# Mutating a nanobody against a Prevotella SinR family protein

The target is a SinR family protein from Prevotella, or possibly one domain of it.

Target sequence: MNKLFIISYDLNSIDKDYNGLYQAIKELAPNAWKHPLESLWCISVDENYTANMIFEKLKQAIDSDDRLFIVDITKADRQGWLARDFWSWIKEL

Starting nanobody, numbered sequentially along the chain: QVQLVESGGGLVQTGDSLRLSCAASGRNFDLYSVGWFRQAPGKERELVAAISWFEGRIYYADFAKGRFTISRDNAKNMLYLRMSSLKPEDTAVYYCAAGSNDRYYLIVKAYRYWGQGTQVTVSS

Folding the sequences together gives this model.
């Protein structure tokens, strides 16, 4: 059973290339990611992943003044105002 | 990392139209905000138009509104600027640029990658 995580951030360096961060997120779940908010991604990964494992993979791509927050929402109560295709994707997992 | 190459500049007359193209190479072009900037002799580089990578928000500078159209084709890694009703004051070197911090897609400093520029000259 796969786990579902949200990855949320505040990226504060105006001139840093954050594409490395986006690439790292996509590489965690190459065919199982969505980006429903500018600062928030959702990924489906193998059940052996933890929030700390994801954090360790992503922290190399941010600076000390950035903020990064990762939460397992596999069994969490969820609600929001997001695109229909995001909710359809969640339902199919 | 993205590499950018502009084309389509040239000498045109007042009232003419011109389409600039920017070819991008590198990974994840769709996750870069992109923009066109211009620089006339003796002036600072100024934003012409930009597209944010999140939700594709589009901005036009006041001088470009109604005359210029920015667009991108992520499948082809292309950025375009269609310019119409050109005026002598539009004469400048036009640059395409890419940045990855979408919060600042209207800020020149946020654009880390730049093309070498293409000259547009509008004669009266």
């Amino acid at each position: 059973m796969n786990k579902l995580f949200i990855i949320s951030y505040d990226l504060n360096s105006i001139d840093k290339d954050y594409n490395g961060l986006y690439q790292a997120i996509k590489e965690l779940a190459p065919n199982a990611w969505k980006h429903p908010l500018e600062s928030l991604w959702c990924i489906s990964v193998d059940e052996n992943y933890t929030a700390n494992m994801i954090f360790e993979k992503l922290k190399q791509a941010i600076d000390s003044d950035d903020r990064l927050f990762i939460v397992d929402i596999t069994k969490a109560d969820r609600q929001g105002w997001l695109a229909r295709d995001f909710w359809s994707w969640i339902k199919e997992l | 990392q993205v590499q950018l190459v502009e084309s389509g500049g040239g000498l045109v007359q007042t009232g003419d139209s011109l389409r600039l193209s920017c070819a991008a190479s590198g990974r994840n072009f769709d996750l870069y905000s992109v923009g066109w900037f211009r620089q006339a002799p003796g002036k600072e580089r100024e934003l012409v138009a930009a597209i944010s990578w999140f939700e594709g928000r589009i901005y036009y500078a006041d001088f470009a509104k109604g005359r210029f159209t920015i667009s991108r084709d992520n499948a082809k890694n292309m950025l375009y600027l269609r310019m119409s009703s050109l005026k002598p004051e539009d004469t400048a070197v036009y640059y395409c640029a890419a940045g990855s911090n979408d919060r600042y897609y209207l800020i020149v400093k946020a654009y880390r990658y730049w093309g070498q520029g293409t000259q547009v000259t509008v004669s009266s």

All structures and outcomes here are predictions from computer models, and none has been checked by experiment.

## Mutant 1: D30E

The starting nanobody is the first template, the best design so far on which each mutation is made. Its D30, in CDR1, has no lasting contact with the target, and glutamate lengthens this side chain by one carbon.

Predicted binding is essentially unchanged, so the template keeps D30. E30 only grazes target K26, probably too lightly for the opposite charges to help.

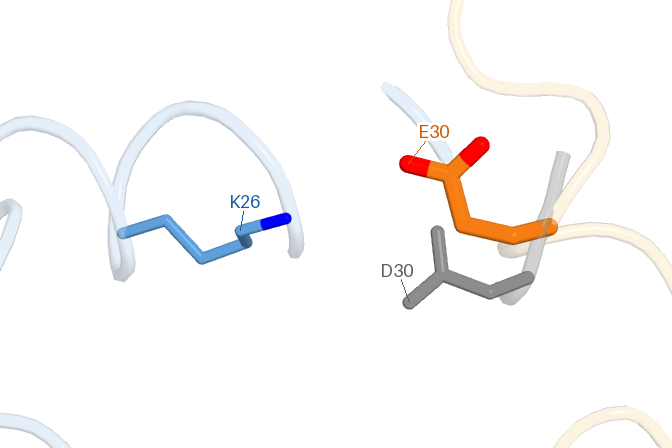
D30E near target K26, with the old side chain in gray, the new one in orange and target residues in blue. Throughout, dashed lines are the polar contacts of just the one model drawn; only those that persist from model to model count as bonds in the text.

## Mutant 2: Y113F

Binder Y113, in CDR3, lies against target D17 and hydrogen-bonds to it. Phenylalanine removes the hydroxyl and keeps the ring.

The mutation is predicted to be tolerated, but with no gain it is not adopted. F113 still rests on D17, although the hydrogen bond is gone, as is one from binder S100 to the backbone of target K16. The hydroxyl appears dispensable.

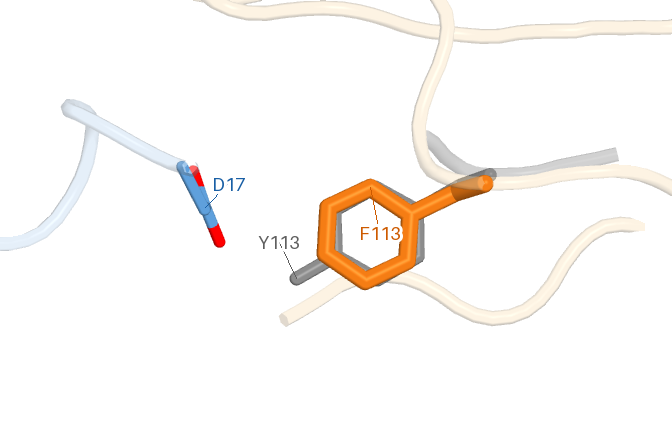
Y113F beside target D17.

## Mutant 3: R27H

R27, in CDR1, brushes target N19 and Q23. Histidine is shorter and mostly uncharged.

This mutant is predicted to bind about as well as the template, which stays as it is. H27 makes no persistent contact with the target, suggesting that the arginine's glancing contacts contribute little.

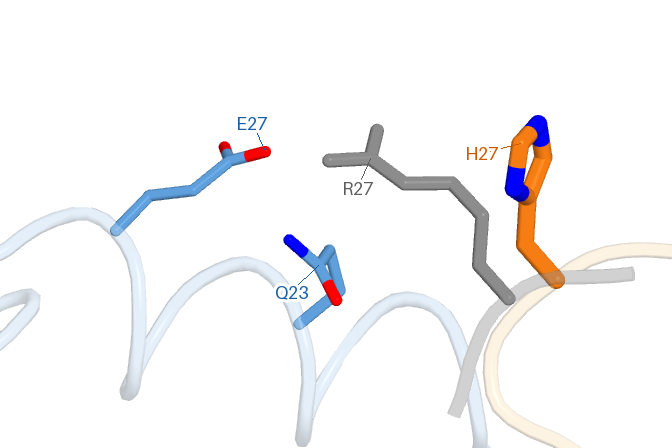
R27H with target Q23 and E27.

## Mutant 4: Y32Q

Y32, also in CDR1, hydrogen-bonds to target D17 and sits against D17 and N19. Glutamine replaces its ring with a flexible, polar side chain.

Predicted binding is weaker, and Y32 stays. Q32 lies against target Y22 instead, and the interface rearranges. Binder N28 and L31 lose their hydrogen bonds to target N19, and binder W53 leaves Y22, while binder Y104 gains contacts with target N12 and S13. The ring may help hold CDR1 in position against the target.

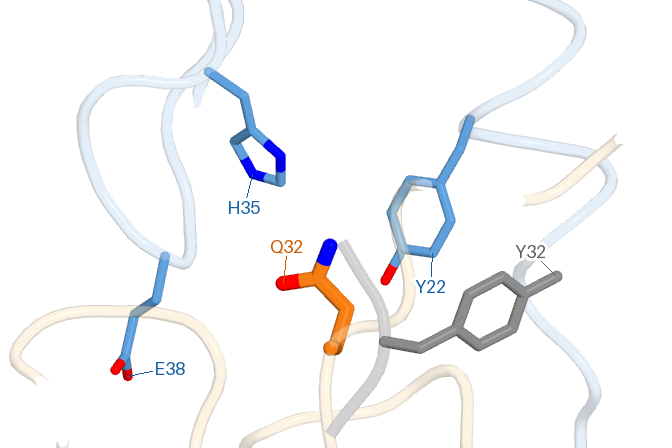
Y32Q with target Y22, H35 and E38, the old binder superimposed on the new pose.

## Mutant 5: Y32F

Phenylalanine at the same position preserves the ring that meets target D17 and N19, but lacks the hydroxyl that bonds to D17.

Predicted binding hardly changes, and the template retains tyrosine. F32 contacts N19 but no longer D17. Binder L31 loses its backbone hydrogen bond to N19, and binder S100 loses some contact with target K16 and D17. The comparison with Y32Q suggests that the ring matters more than the hydroxyl.

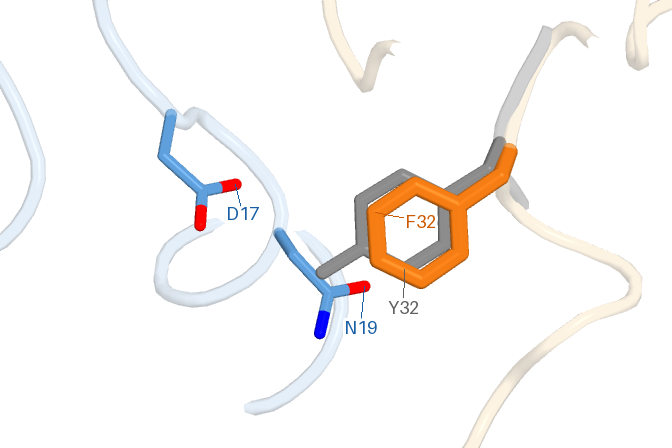
Y32F with target D17 and N19.

## Mutant 6: S100D

S100, in CDR3, nestles against target D17, Y18 and N19. It hydrogen-bonds to D17 and to the backbone of K16 and Y18, while its own backbone bonds to target Y22. Aspartate adds bulk and a negative charge.

The mutant is predicted to bind far more weakly and is discarded. No reliable bound arrangement emerges, so its contacts cannot be read. A plausible cause is that aspartate cannot donate hydrogen bonds as serine does, and brings its charge close to the acidic D17.

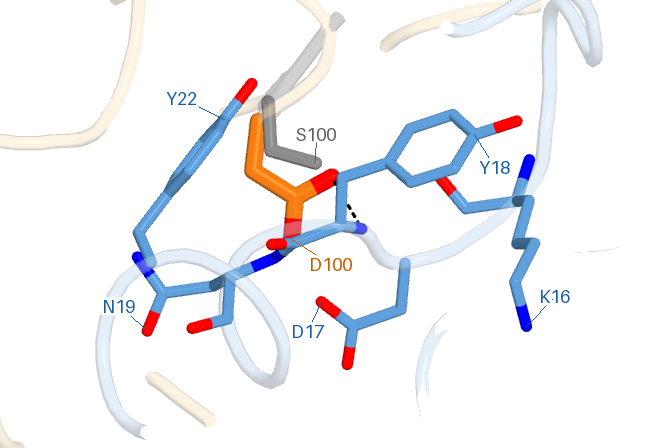
S100D with target K16, D17, Y18, N19 and Y22.

## Mutant 7: W53N

W53, in CDR2, rests on a patch of rings formed by target Y22, H35 and W41. Asparagine is much smaller and polar.

This mutation is predicted to be damaging and is not kept. N53 has no stable contact with the target. Binder L31 and Y32 also lose hydrogen bonds to target N19 and D17, respectively, and the salt bridge from binder R103 to target D10 disappears. A short amide probably cannot cover the aromatic patch.

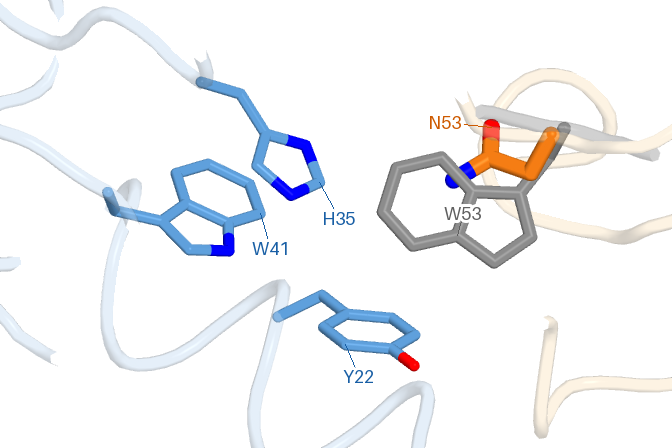
W53N with target Y22, H35 and W41.

## Mutant 8: W53F

Here the tryptophan facing target Y22, H35 and W41 becomes phenylalanine, a smaller aromatic residue.

The mutant is predicted to bind more tightly and becomes the new template. F53 keeps the contact with Y22 but not those with H35 and W41, and binder R103 loses its salt bridge to target D10. These contacts do not explain the gain. One possibility is that the smaller ring fits more easily while still offering Y22 a flat face.

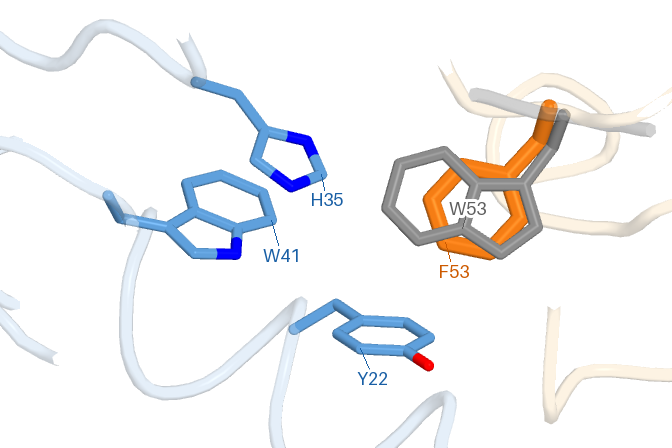
W53F with target Y22, H35 and W41.

## Mutant 9: Y113F

In the template carrying F53, CDR3 residue Y113 still touches target D17 and hydrogen-bonds to it. The mutation takes away its hydroxyl.

The predicted effect is neutral, so Y113 remains. F113 stays against D17 without the hydrogen bond, and binder Y32 also loses its bond to D17. Meanwhile, binder N28 gains a hydrogen bond to target K26, and binder L31 meets target W41. In both templates, the ring alone seems sufficient at position 113.

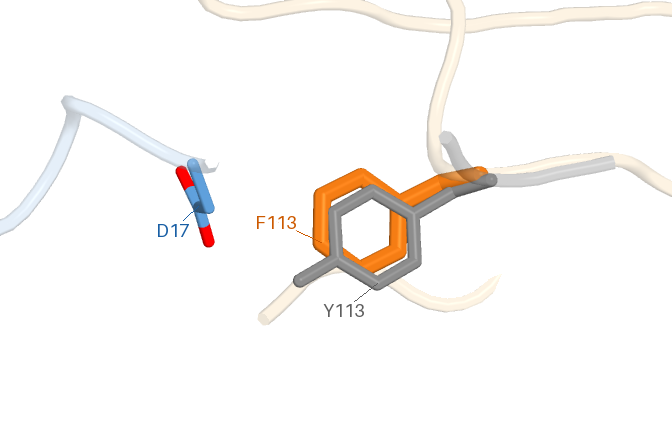
Y113F and target D17.

## Mutant 10: N28T

N28, in CDR1, hydrogen-bonds to N19 and Q23 on a target helix. Threonine exchanges the amide for a hydroxyl and a methyl group.

Binding is predicted to stay about the same, and the template is unaltered. T28 bonds to the same partners and also presses against Q23. A hydroxyl can apparently stand in for the amide.

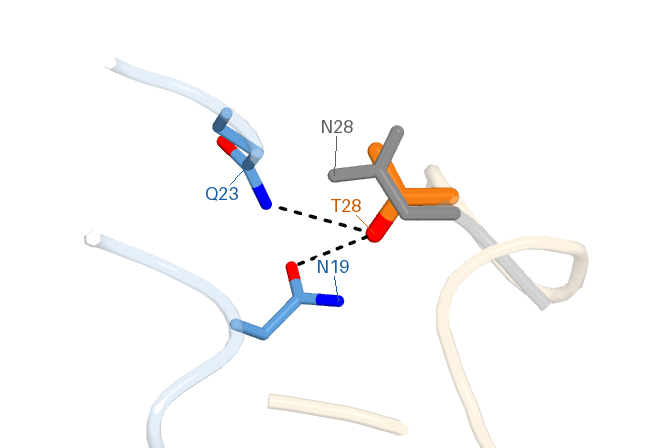
N28T with target N19 and Q23.

## Mutant 11: F54S

F54, in CDR2, lies along the target loop made of H35, P36, L37 and E38. Serine replaces its ring with a small polar group.

The mutant is predicted to bind worse, so F54 is retained. S54 reaches only H35, and a new contact between binder L31 and target K26 does not make up the difference. The likely cost is the lost hydrophobic contact, particularly with P36 and L37.

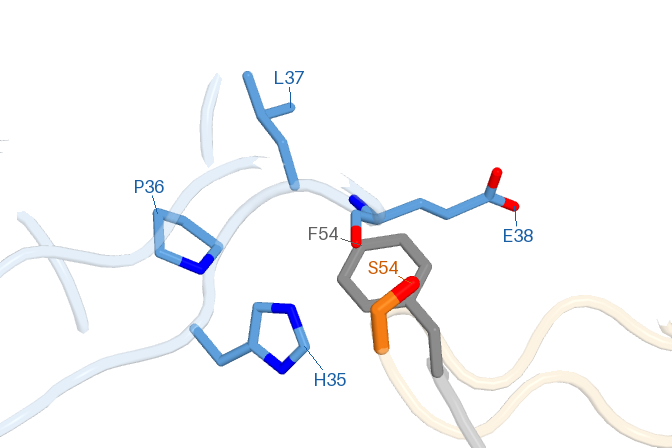
F54S with target H35, P36, L37 and E38.

## Mutant 12: N28D

Binder N28, the partner of target N19 and Q23, now becomes aspartate, which is similar in shape but negatively charged.

This mutation is predicted to be tolerated without benefit and is not carried forward. D28 bonds to Q23 but not to N19, and binder L31 also loses its backbone bond to N19. Together with N28T, this suggests that several small polar residues can serve here.

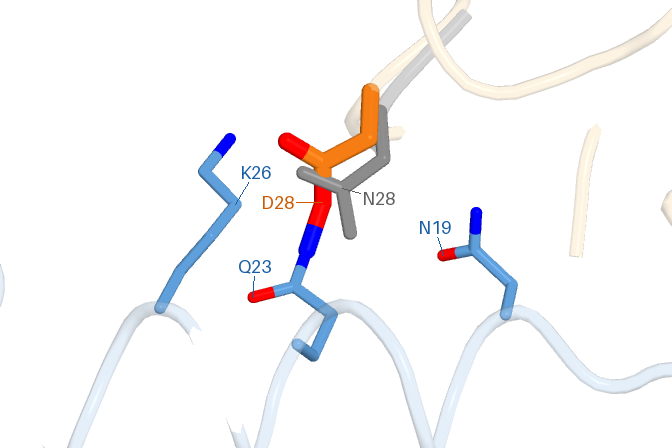
N28D with target N19, Q23 and K26.

## Mutant 13: S100D

Aspartate is now placed at position 100 of the template carrying F53. The serine it replaces hydrogen-bonds to target D17 and the backbone of K16 and Y18, and through its own backbone to Y22.

Predicted binding is much weaker, and serine stays. This time the contacts can be examined. D100 bonds to the backbone of Y18 and N19, but its negative charge sits beside that of D17. Binder Y32 and Y113 lose their hydrogen bonds to D17, and Y113 loses contact with it altogether, although binder R103 gains a backbone bond to target E38. Charge repulsion probably disrupts the network around D17, which would account for the result in both templates.

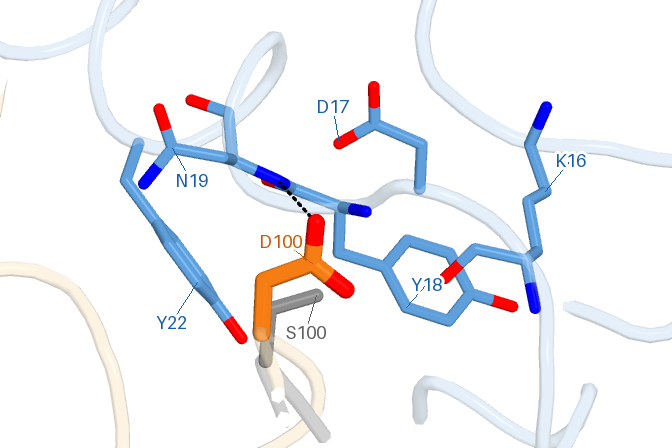
S100D among target K16, D17, Y18, N19 and Y22.

## Mutant 14: F53L

Binder F53 rests against target Y22. Leucine is also hydrophobic, but branched rather than flat.

The mutant is predicted to bind more weakly, and the template keeps F53. L53 still touches Y22, and binder D30 even gains a salt bridge to target K26, so the contacts alone do not account for the loss. Since asparagine also falls short of the aromatic residues, a ring probably suits this site best.

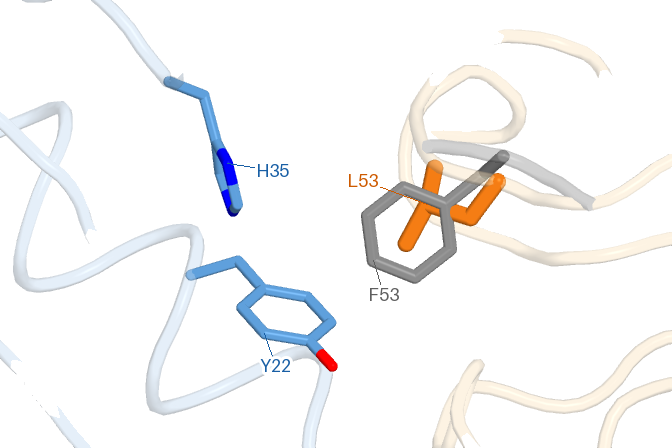
F53L with target Y22 and H35.

## Mutant 15: D102E

D102, in CDR3, holds its negative charge close to that of target E38. Glutamate keeps the charge on a longer side chain.

The mutation is predicted to be advantageous, and this mutant becomes the template. E102 lies against E38, and the close approach of like charges is no longer seen. The extra carbon may let the carboxylate turn away while the rest of the side chain makes contact.

Changes elsewhere could also contribute. Binder D30 forms a salt bridge with target K26, binder L31 meets K26, and binder Y32 settles against target D17. Binder S100 loses its bond to the backbone of target K16, and binder I107 leaves target I14.

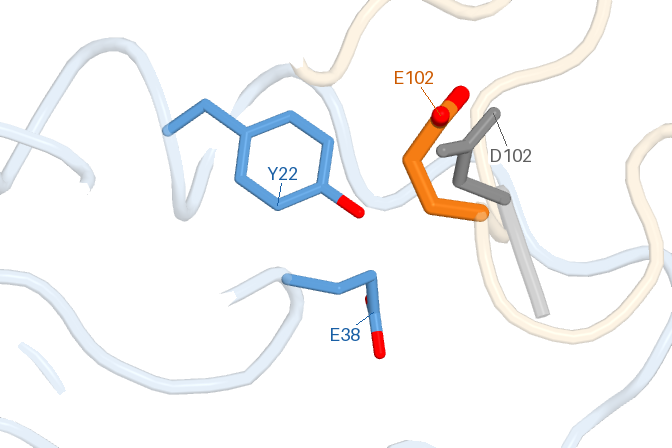
D102E with target Y22 and E38.

## Mutant 16: D30E

In the template carrying F53 and E102, CDR1 residue D30 forms a salt bridge with target K26. Glutamate extends its reach.

Predicted binding is no stronger or weaker to any clear degree, so D30 stays. E30 keeps the salt bridge, while binder R103 loses a hydrogen bond to target N12. The flexible lysine can probably accommodate either acid.

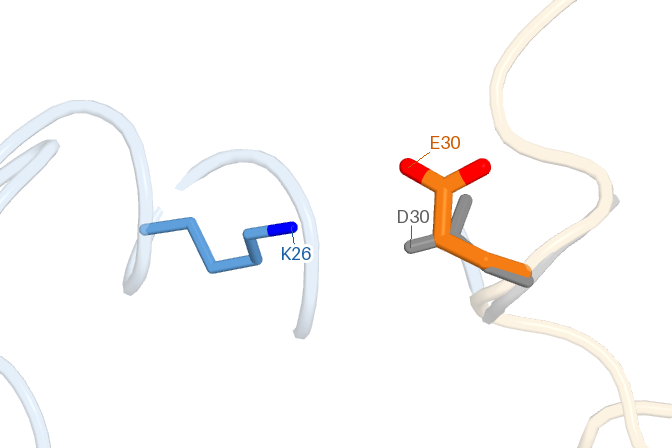
D30E beside target K26.

## The final design

The best design carries W53F + D102E and is predicted to bind much more tightly than the starting nanobody. Its interface is modelled with moderate confidence, and in this model binder F53 touches target H35 and W41 as well as Y22.

Final sequence: QVQLVESGGGLVQTGDSLRLSCAASGRNFDLYSVGWFRQAPGKERELVAAISFFEGRIYYADFAKGRFTISRDNAKNMLYLRMSSLKPEDTAVYYCAAGSNERYYLIVKAYRYWGQGTQVTVSS

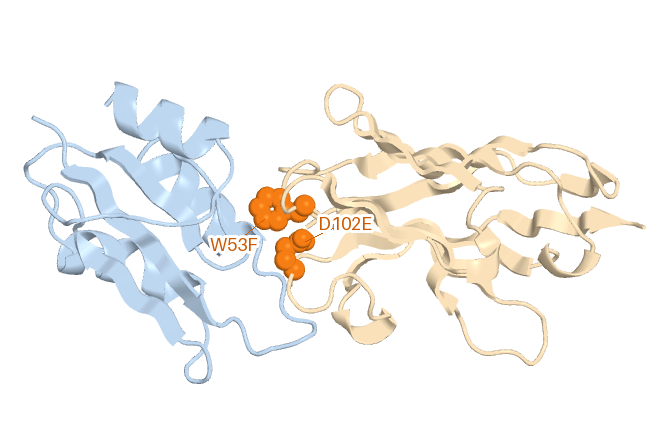
The whole final complex, with the target in pale blue, the binder in pale orange and the side chains that differ from the start as orange spheres.

## What this target wants from a binder

The predictions favor aromatic residues in CDR2. At binder position 53, facing target Y22, H35 and W41, phenylalanine does better than tryptophan or leucine, and asparagine does worse than tryptophan. At position 54, phenylalanine covers the target loop from H35 to E38, which serine cannot do.

Around target D17 and N19, the predictions favor serine at binder position 100 and a ring at position 32. Tyrosine and phenylalanine serve about equally at 32 and at 113. Near target E38, glutamate is preferred to aspartate at binder position 102.

Binder positions 27, 28 and 30 accept the substitutions tried, with small polar residues at 28 facing target Q23 and either acid at 30 facing target K26. Other CDR3 residues contact the target loop from L11 to D15, but they are not mutated here, so their preferences remain unknown.

Above all, the predictions argue against aspartate at position 100, beside target D17. They also disfavor giving up the rings at binder positions 32, 53 and 54.